Engineer: The target is the mRNA interferase PemK from Streptosporangiales: MIAAIRRGSVFLVNDTVLTLPPNDGRQYHQQRHVVVMSGNLRNSDPNWPTVLVVPTSTQGKLATAYCVKLDKGVGNLPKSCWARATMPQPILKEDLRDRAGDLPLPYVDLIVNGMLNYMGLLD

The starting minibinder is: MIITIEILEKAVELFKRALKEDGFSDQDVQTAKAIFDMAADVLGNDPRYQRAKDEFERIIRER

A model of the two together, with the target as the first chain:
Amino acid sequence: MIAAIRRGSVFLVNDTVLTLPPNDGRQYHQQRHVVVMSGNLRNSDPNWPTVLVVPTSTQGKLATAYCVKLDKGVGNLPKSCWARATMPQPILKEDLRDRAGDLPLPYVDLIVNGMLNYMGLLD
Amino acid sequence: MIITIEILEKAVELFKRALKEDGFSDQDVQTAKAIFDMAADVLGNDPRYQRAKDEFERIIRER
């Protein structure tokens, strides 16, 4: 049985499938949570092999103005972290591991706003 | 959906200007690709979406 993949779903993934900043604590963590940002038509399409995700990091020192703080418990996250809105990237659906939960939709919108703000699309 | 056709058209205009001036980074391209990807399910049948996407793809090829 395959876990449901929805916009705002939070999954664990292996760090090896992600592109991350070089000092994001990778040597101490082999996995992290990601937020699914892609739309549900493609998320549910068995013939579409990828999802768009935004990685999280627990390292607050690396957070930029575009990151979205996710407090512990949001999306069933076990620790507070930041969604790195400027690092959206496709990964394979098959690389998704344990499903944690779903972000409330306002948090998904904040992440999208971070991307738009980074691009200068909100001025 | 907070991504609109107008936002996508503005993104294309910013990339056109950047191509002529100071250029754009790989991170700019990846973020714009993500914005178009997130919009595809809702806006993908709008001819303006497809025109904006085609123009964006032309611009990044010419970098």
């Amino acid at each position: 049985m395959i876990a449901a993949i929805r916009r705002g779903s939070v999954f664990l993934v292996n760090d090896t499938v992600l592109t991350l900043p070089p000092n994001d604590g990778r040597q101490y963590h082999q996995q992290r949570h990601v937020v699914v940002m892609s739309g549900n038509l493609r998320n549910s399409d068995p013939n579409w092999p990828t999802v768009l995700v935004v990685p999280t990091s627990t390292q607050g020192k690396l957070a930029t103005a575009y990151c979205v703080k996710l407090d512990k418990g949001v999306g069933n996250l076990p620790k507070s972290c930041w969604a790195r809105a400027t690092m959206p990237q496709p990964i394979l659906k098959e690389d998704l591991r344990d499903r944690a939960g779903d972000l409330p939709l306002p948090y998904v919108d904040l992440i999208v706003n971070g991307m738009l703000n980074y691009m200068g699309l909100l001025d | 959906m907070i991504i609109t056709i107008e936002i996508l058209e503005k993104a294309v205009e910013l990339f056109k200007r950047a191509l002529k001036e100071d250029g754009f980074s790989d991170q700019d391209v990846q973020t714009a690709k993500a914005i178009f990807d997130m919009a595809a399910d809702v806006l993908g049948n709008d001819p303006r979406y497809q025109r904006a996407k085609d123009e964006f793809e032309r611009i990044i090829r010419e970098r």

Analyst: All structures here are predicted, and the binding outcomes are computed from them rather than measured.

Engineer: The first design changes binder Ile3 to Tyr and Lys10 to Arg. Ile3, in a loop, touches target Val112. Lys10, in helix 1, rests on target Leu121 and hydrogen-bonds to the Asp123 backbone. What happens?

Analyst: The pair is predicted to be very harmful, and the starting design remains the current lead. The binder cannot be placed reliably, so there are no contacts to show which mutation is responsible.

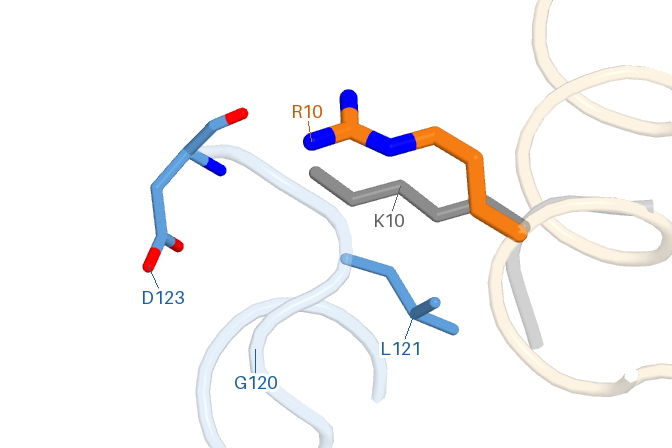
Lys10 to Arg is overlaid on the earlier pose, with the old side chain gray, the new one orange, and target Gly120, Leu121 and Asp123 blue. Only one of the repeated predictions is pictured each time, with dashes for its possible hydrogen bonds; the description keeps to bonds found in a majority of the models.

Engineer: What about Leu14 to Ala with Gln30 to Lys? Leu14, in helix 1, grazes target Met119, Gly120 and Leu121, while Gln30, in helix 2, grazes target Pro88.

Analyst: They are predicted to diminish binding sharply, leaving no dependable pose. Leu14 may help support the binder's own fold, but such light contacts don't explain the loss.

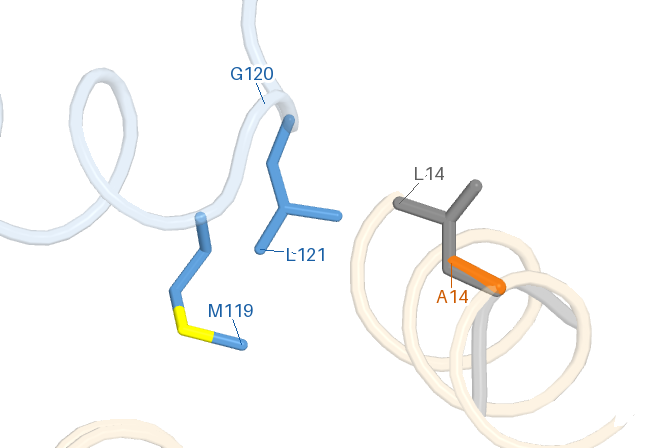
Leu14 to Ala is overlaid on the earlier pose near target Met119, Gly120 and Leu121.

Engineer: And Gln27 to Phe with Ala40 to Leu, both in helix 2? Gln27 hydrogen-bonds to target Thr86 and lies against Tyr118. Ala40 has no consistent contact.

Analyst: This combination is predicted to be very harmful, and the binder's placement becomes uncertain. Phenylalanine cannot make glutamine's side-chain hydrogen bonds, which may contribute.

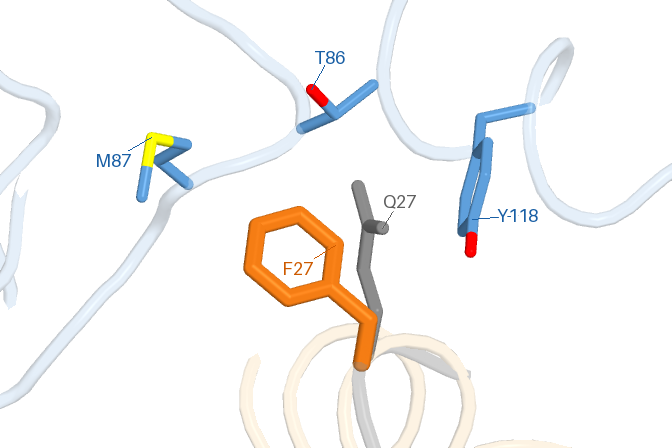
Gln27 to Phe is overlaid on the earlier pose beside target Thr86, Met87 and Tyr118.

Engineer: Next come Asp37 to Ile and Met38 to Ile, in helix 2. Asp37 brushes target Arg42 and Leu52, and Met38 sits against target Met37, Leu52, Val112 and Met115.

Analyst: These are predicted to boost binding, and this design becomes the current lead. Binder Ile37 packs against target Arg42 and Leu52. Ile38 keeps methionine's partners, and its backbone hydrogen-bonds to target Arg7. Elsewhere, binder Asp41 gains a salt bridge to that arginine, and Ile3 reaches target Leu116. Fuller coverage of the hydrophobic patch probably helps, though neither mutation can be credited alone.

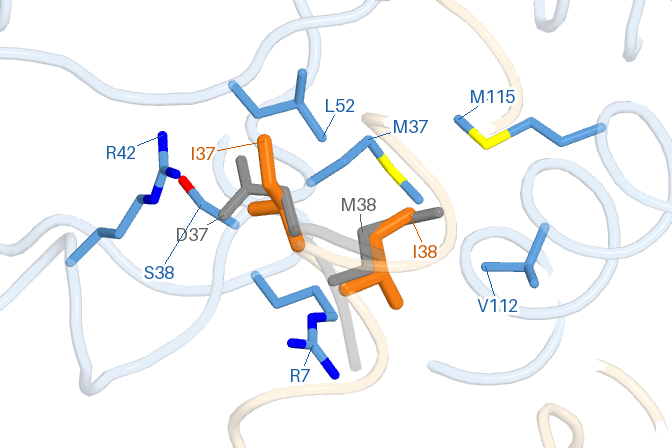
Asp37 to Ile and Met38 to Ile appear with target Arg7, Met37, Arg42, Leu52, Val112 and Met115.

Engineer: From that lead, what do Asp28 to Ala and Ile38 to Phe do? Asp28, in helix 2, hydrogen-bonds to target Tyr118, and Ile38 covers the hydrophobic patch.

Analyst: They are predicted to diminish binding greatly. No reliable complex emerges. Alanine cannot supply that hydrogen bond, and the ring may be too bulky for the patch.

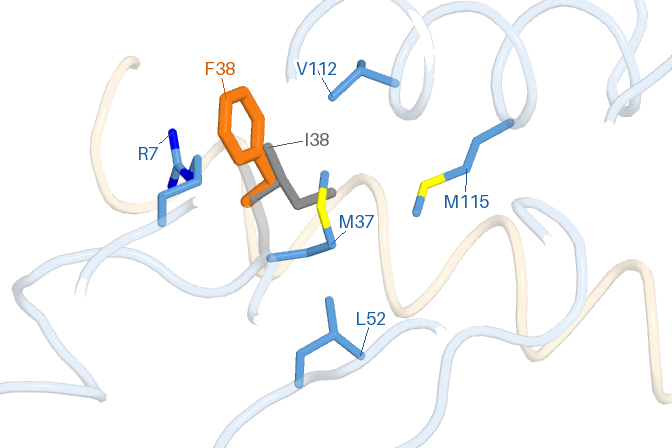
Ile38 to Phe is overlaid on the earlier pose among target Met37, Leu52, Val112 and Met115.

Engineer: How about Ile35 to Phe and Asp41 to Phe, also in helix 2? Ile35 touches target Met115 and Leu116. Besides its salt bridge, Asp41 contacts target Gly39 and hydrogen-bonds to the backbone of Asn40 and Leu41.

Analyst: Together they are predicted to be very harmful, with no trustworthy pose. One ring may crowd the target helix, while the other removes a carboxylate that seems suited to the backbone at a helix's start.

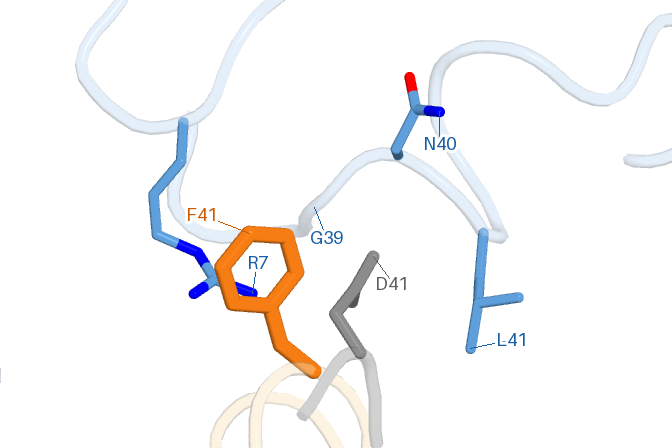
Asp41 to Phe is overlaid on the earlier pose by target Arg7, Gly39, Asn40 and Leu41.

Engineer: Suppose we change Ile2 to Leu and Ile38 to Met? Ile2, in the opening loop, touches target Val112, Asn113 and Leu116. Ile38 also meets Val112 in its patch.

Analyst: That is predicted to diminish binding severely, and the pose is unresolved. Methionine packed here in the starting design, so the trouble may be Leu2 or the combination. Even conservative swaps can be costly.

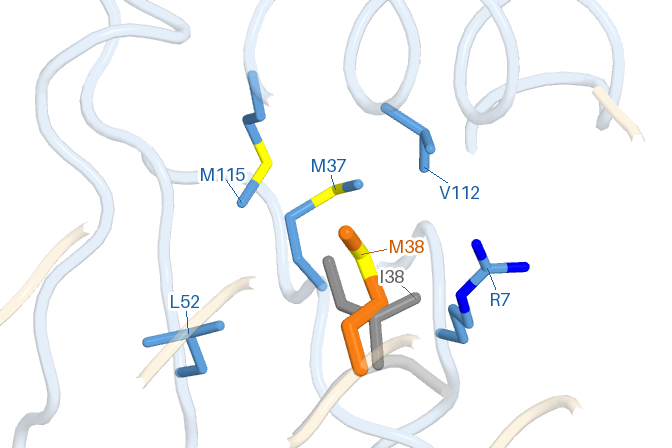
Ile38 to Met is shown with target Arg7, Met37, Leu52, Val112 and Met115.

Engineer: What of Ala40 to Ser with Asp41 to Glu? Ala40 skims target Leu41, and Asp41 links target Arg7 with the Asn40 and Leu41 backbone.

Analyst: These are predicted to be harmless but bring no gain, so the current lead stays. Ser40 remains peripheral. Glu41 keeps the backbone hydrogen bonds, while target Arg7 loses both the salt bridge and its bond to binder Ile38. That suggests the Arg7 links are dispensable here.

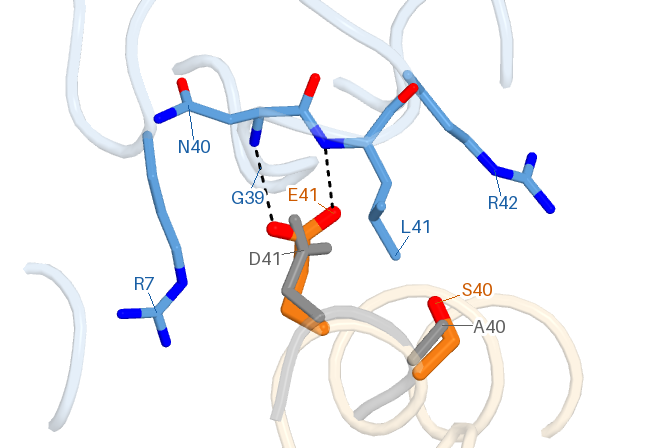
Ala40 to Ser and Asp41 to Glu appear beside target Arg7, Gly39, Asn40 and Leu41.

Engineer: And Ile7 to Phe with Ile35 to Thr? Ile7, in helix 1, lies on target Leu116 and Leu121, and Ile35 on target Met115 and Leu116.

Analyst: The pair is predicted to be very harmful. The binder finds no convincing position. Adding bulk on one side of target Leu116 and polarity on another may spoil a close hydrophobic fit.

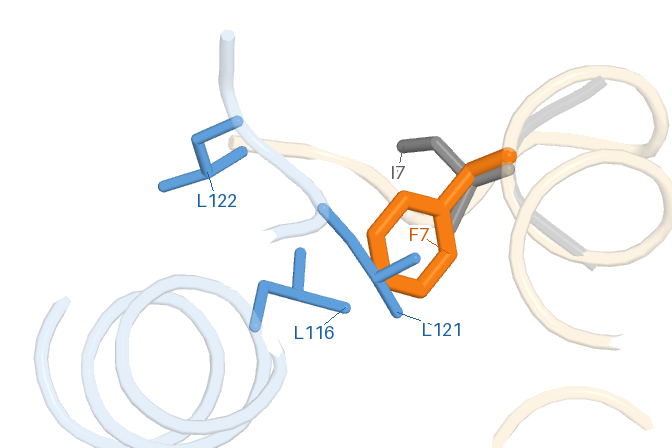
Ile7 to Phe is overlaid on the earlier pose near target Leu116, Leu121 and Leu122.

Engineer: Take Gln30 to Tyr and Asp41 to Leu. Gln30 only brushes target Pro88, whereas Asp41 bonds to target Arg7, Asn40 and Leu41.

Analyst: They are predicted to diminish binding steeply, with no clear pose. Leucine resembles aspartate in shape but its side chain cannot hydrogen-bond, a plausible cause, although tyrosine may contribute.

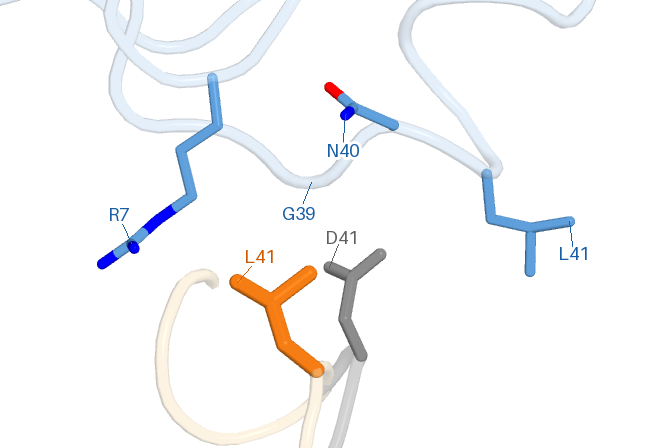
Asp41 to Leu is shown with target Arg7, Gly39, Asn40 and Leu41.

Engineer: What about Gln27 to Val and Asp28 to Trp? The old residues hydrogen-bond to target Thr86 and Tyr118, respectively.

Analyst: This change is predicted to be very harmful. Both new residues touch target Tyr118, and Trp28 also packs against target Met119 and bonds to its backbone. However, the original hydrogen bonds vanish, as do binder Ile37's contact with target Arg42 and the Arg7 salt bridge. The new packing apparently cannot compensate.

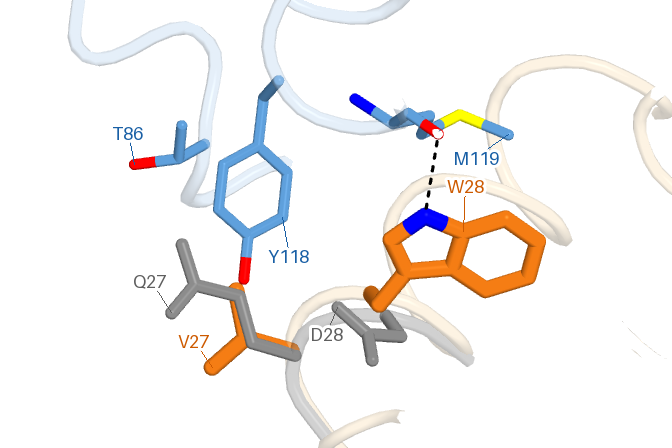
Gln27 to Val and Asp28 to Trp appear with target Thr86, Tyr118 and Met119.

Engineer: Then Ile2 to Thr with Ile38 to Val? Both isoleucines pack around target Val112.

Analyst: These mutations are predicted to diminish binding greatly. Thr2 has no lasting contact, and Val38 keeps the backbone bond to target Arg7 but loses its packing. Binder Ile35 gains target Met119, while contacts with target Thr86 and Arg42 dwindle. The shorter side chains probably leave the hydrophobic surface poorly covered.

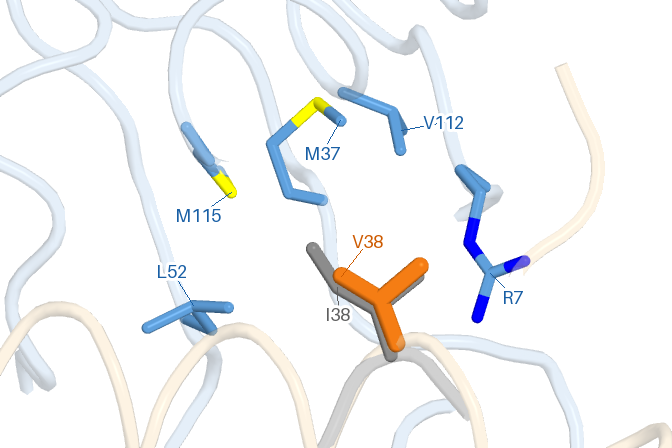
Ile38 to Val is shown with target Arg7, Met37, Leu52, Val112 and Met115.

Engineer: How do Lys10 to His and Ile35 to Met fare? In the current lead, Lys10 touches target Leu121 and forms a salt bridge with Asp123. Ile35 meets target Met115 and Leu116.

Analyst: They are predicted to be very harmful, and no pose is reliable. Histidine is shorter and mostly uncharged, and methionine is more flexible than isoleucine, so either could loosen the fit.

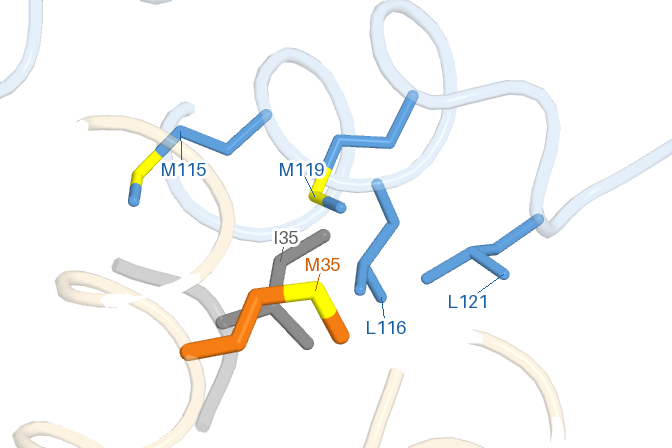
Ile35 to Met appears beside target Met115, Leu116, Met119 and Leu121.

Engineer: And Gln30 to Arg with Ala34 to Thr? Gln30 grazes target Pro88, while Ala34, a turn along helix 2, nestles against target Leu52, Pro88 and Met115.

Analyst: That is predicted to diminish binding sharply, leaving the placement uncertain. Threonine's branch may not fit alanine's space, though arginine's effect cannot be separated.

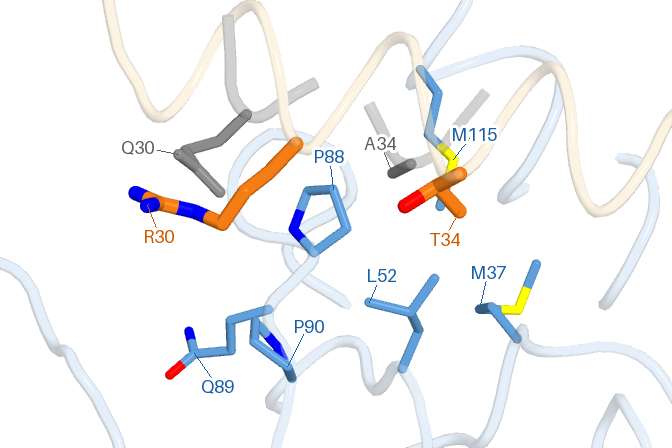
Gln30 to Arg and Ala34 to Thr are shown with target Leu52, Pro88, Gln89 and Met115.

Engineer: What about Ala11 to Leu and Ala34 to Gly? Ala11, in helix 1, touches target Leu121, and Ala34 occupies that same niche.

Analyst: The pair is predicted to be harmless, about level with the current lead, which is retained. Leu11 reaches target Met119 as well as Leu121, while Gly34 makes only faint contact. Binder Gln30 engages target Met87 and Pro88, but binder Lys10 and Ile37 lose some packing. Gains and losses may cancel.

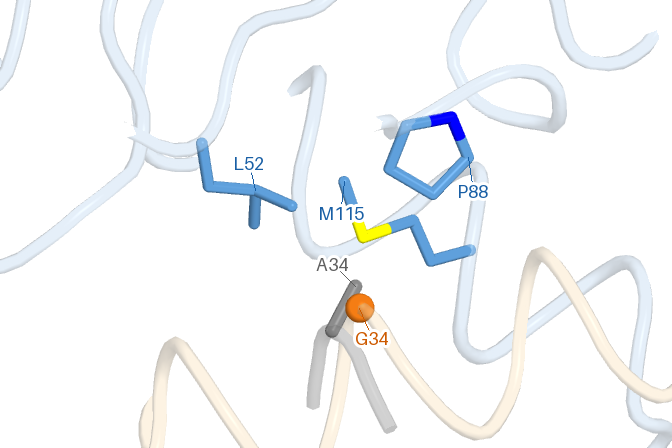
Ala34 to Gly appears with target Leu52, Pro88 and Met115.

Engineer: Next are Lys10 to Arg and Asp41 to Asn. Lys10 pairs with target Asp123, and Asp41 with target Arg7 and the Asn40 and Leu41 backbone.

Analyst: Together they are predicted to be very harmful. Arg10 hydrogen-bonds to the backbone of target Gly120, Leu121 and Asp123 without the salt bridge. Asn41 merely touches target Gly39, and binder Gln27 and Thr31 also lose contacts. Since glutamate is tolerated at binder position 41, losing the negative charge is a likely cause.

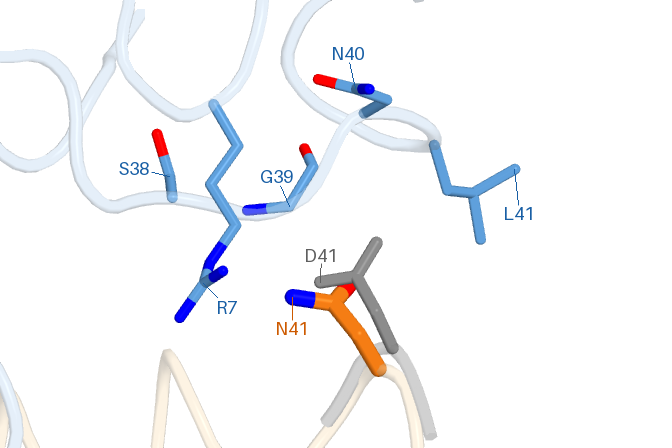
Asp41 to Asn is shown with target Arg7, Gly39, Asn40 and Leu41.

Engineer: And Lys10 to Pro with Phe15 to Ile? Lys10 contacts target Leu121 and Asp123, and Phe15, also in helix 1, rests on target Met119.

Analyst: They are predicted to diminish binding severely, without a credible pose. Proline may disrupt the helix, and isoleucine may not reach as far as the ring.

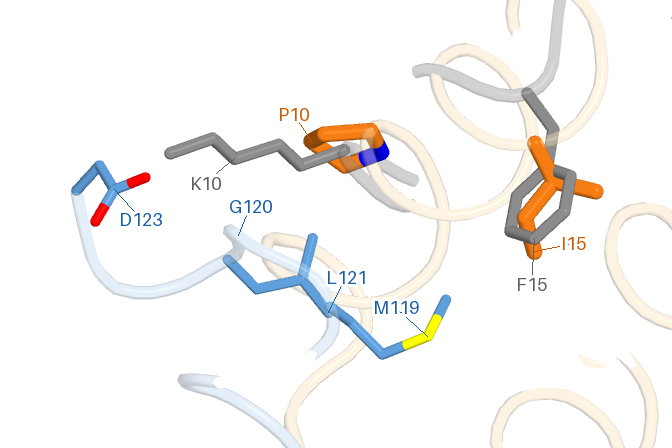
Lys10 to Pro and Phe15 to Ile appear with target Met119, Gly120, Leu121 and Asp123.

Engineer: What about Lys10 to Arg with Thr31 to Val? Lys10 meets target Leu121 and Asp123, while Thr31, in helix 2, touches target Met115, Tyr118 and Met119.

Analyst: This pair is predicted to be helpful, and the design becomes the current lead. Val31 keeps threonine's partners and adds target Thr86 and Pro88. A methyl in place of a hydroxyl probably suits this largely nonpolar site. Arg10 retains the packing and salt bridge, and adds hydrogen bonds to the target's Gly120 and Leu121 backbone. Neither mutation is isolated, but the earlier losses with Arg10 now seem to depend on its accompanying mutations.

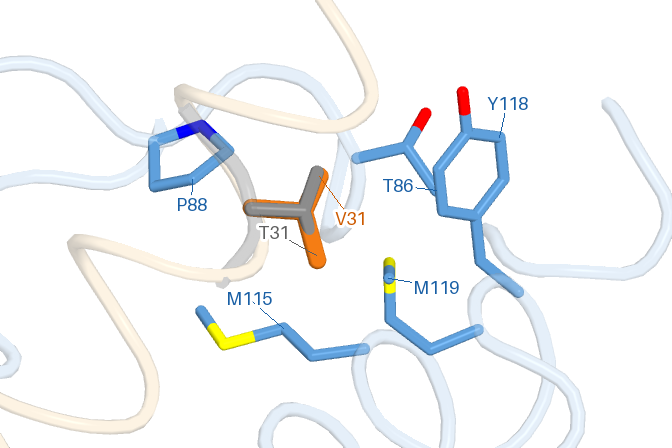
Thr31 to Val is shown among target Thr86, Pro88, Met115, Tyr118 and Met119.

Engineer: Which design is best overall?

Analyst: The one carrying Lys10 to Arg, Thr31 to Val, Asp37 to Ile and Met38 to Ile. Its interface is confidently modelled, and the mutations are predicted to boost binding greatly over the start.

Its sequence is: MIITIEILERAVELFKRALKEDGFSDQDVQVAKAIFIIAADVLGNDPRYQRAKDEFERIIRER

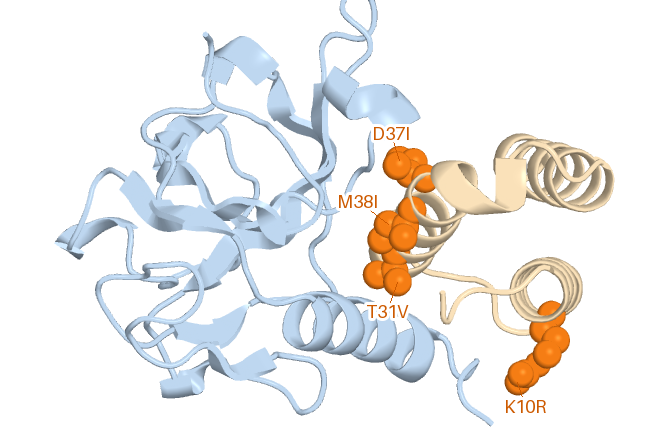
The whole final complex shows the target pale blue, the binder pale orange, and side chains that differ from the start as orange spheres.

Engineer: So what does this target want from a binder?

Analyst: The predictions favor a closely fitted hydrophobic face. On binder helix 2, Val31, Ile35, Ile37 and Ile38 cover the surface around target Leu52, Val112, Met115 and Met119, with a small residue at position 34. Binder Ile2, Ile3, Ile7, Ala11, Leu14 and Phe15 extend the coverage across target Leu116 and Leu121.

Around that face, they favor polar anchors on the binder: Arg10 for the target's tail, Gln27 and Asp28 for target Thr86 and Tyr118, and aspartate or glutamate at position 41 for the target's Asn40 and Leu41 backbone.

They disfavor removing those anchors, putting aromatic rings or shorter side chains in place of the interface isoleucines, and placing proline in helix 1. Because the mutations come in pairs, each single-position preference remains an inference.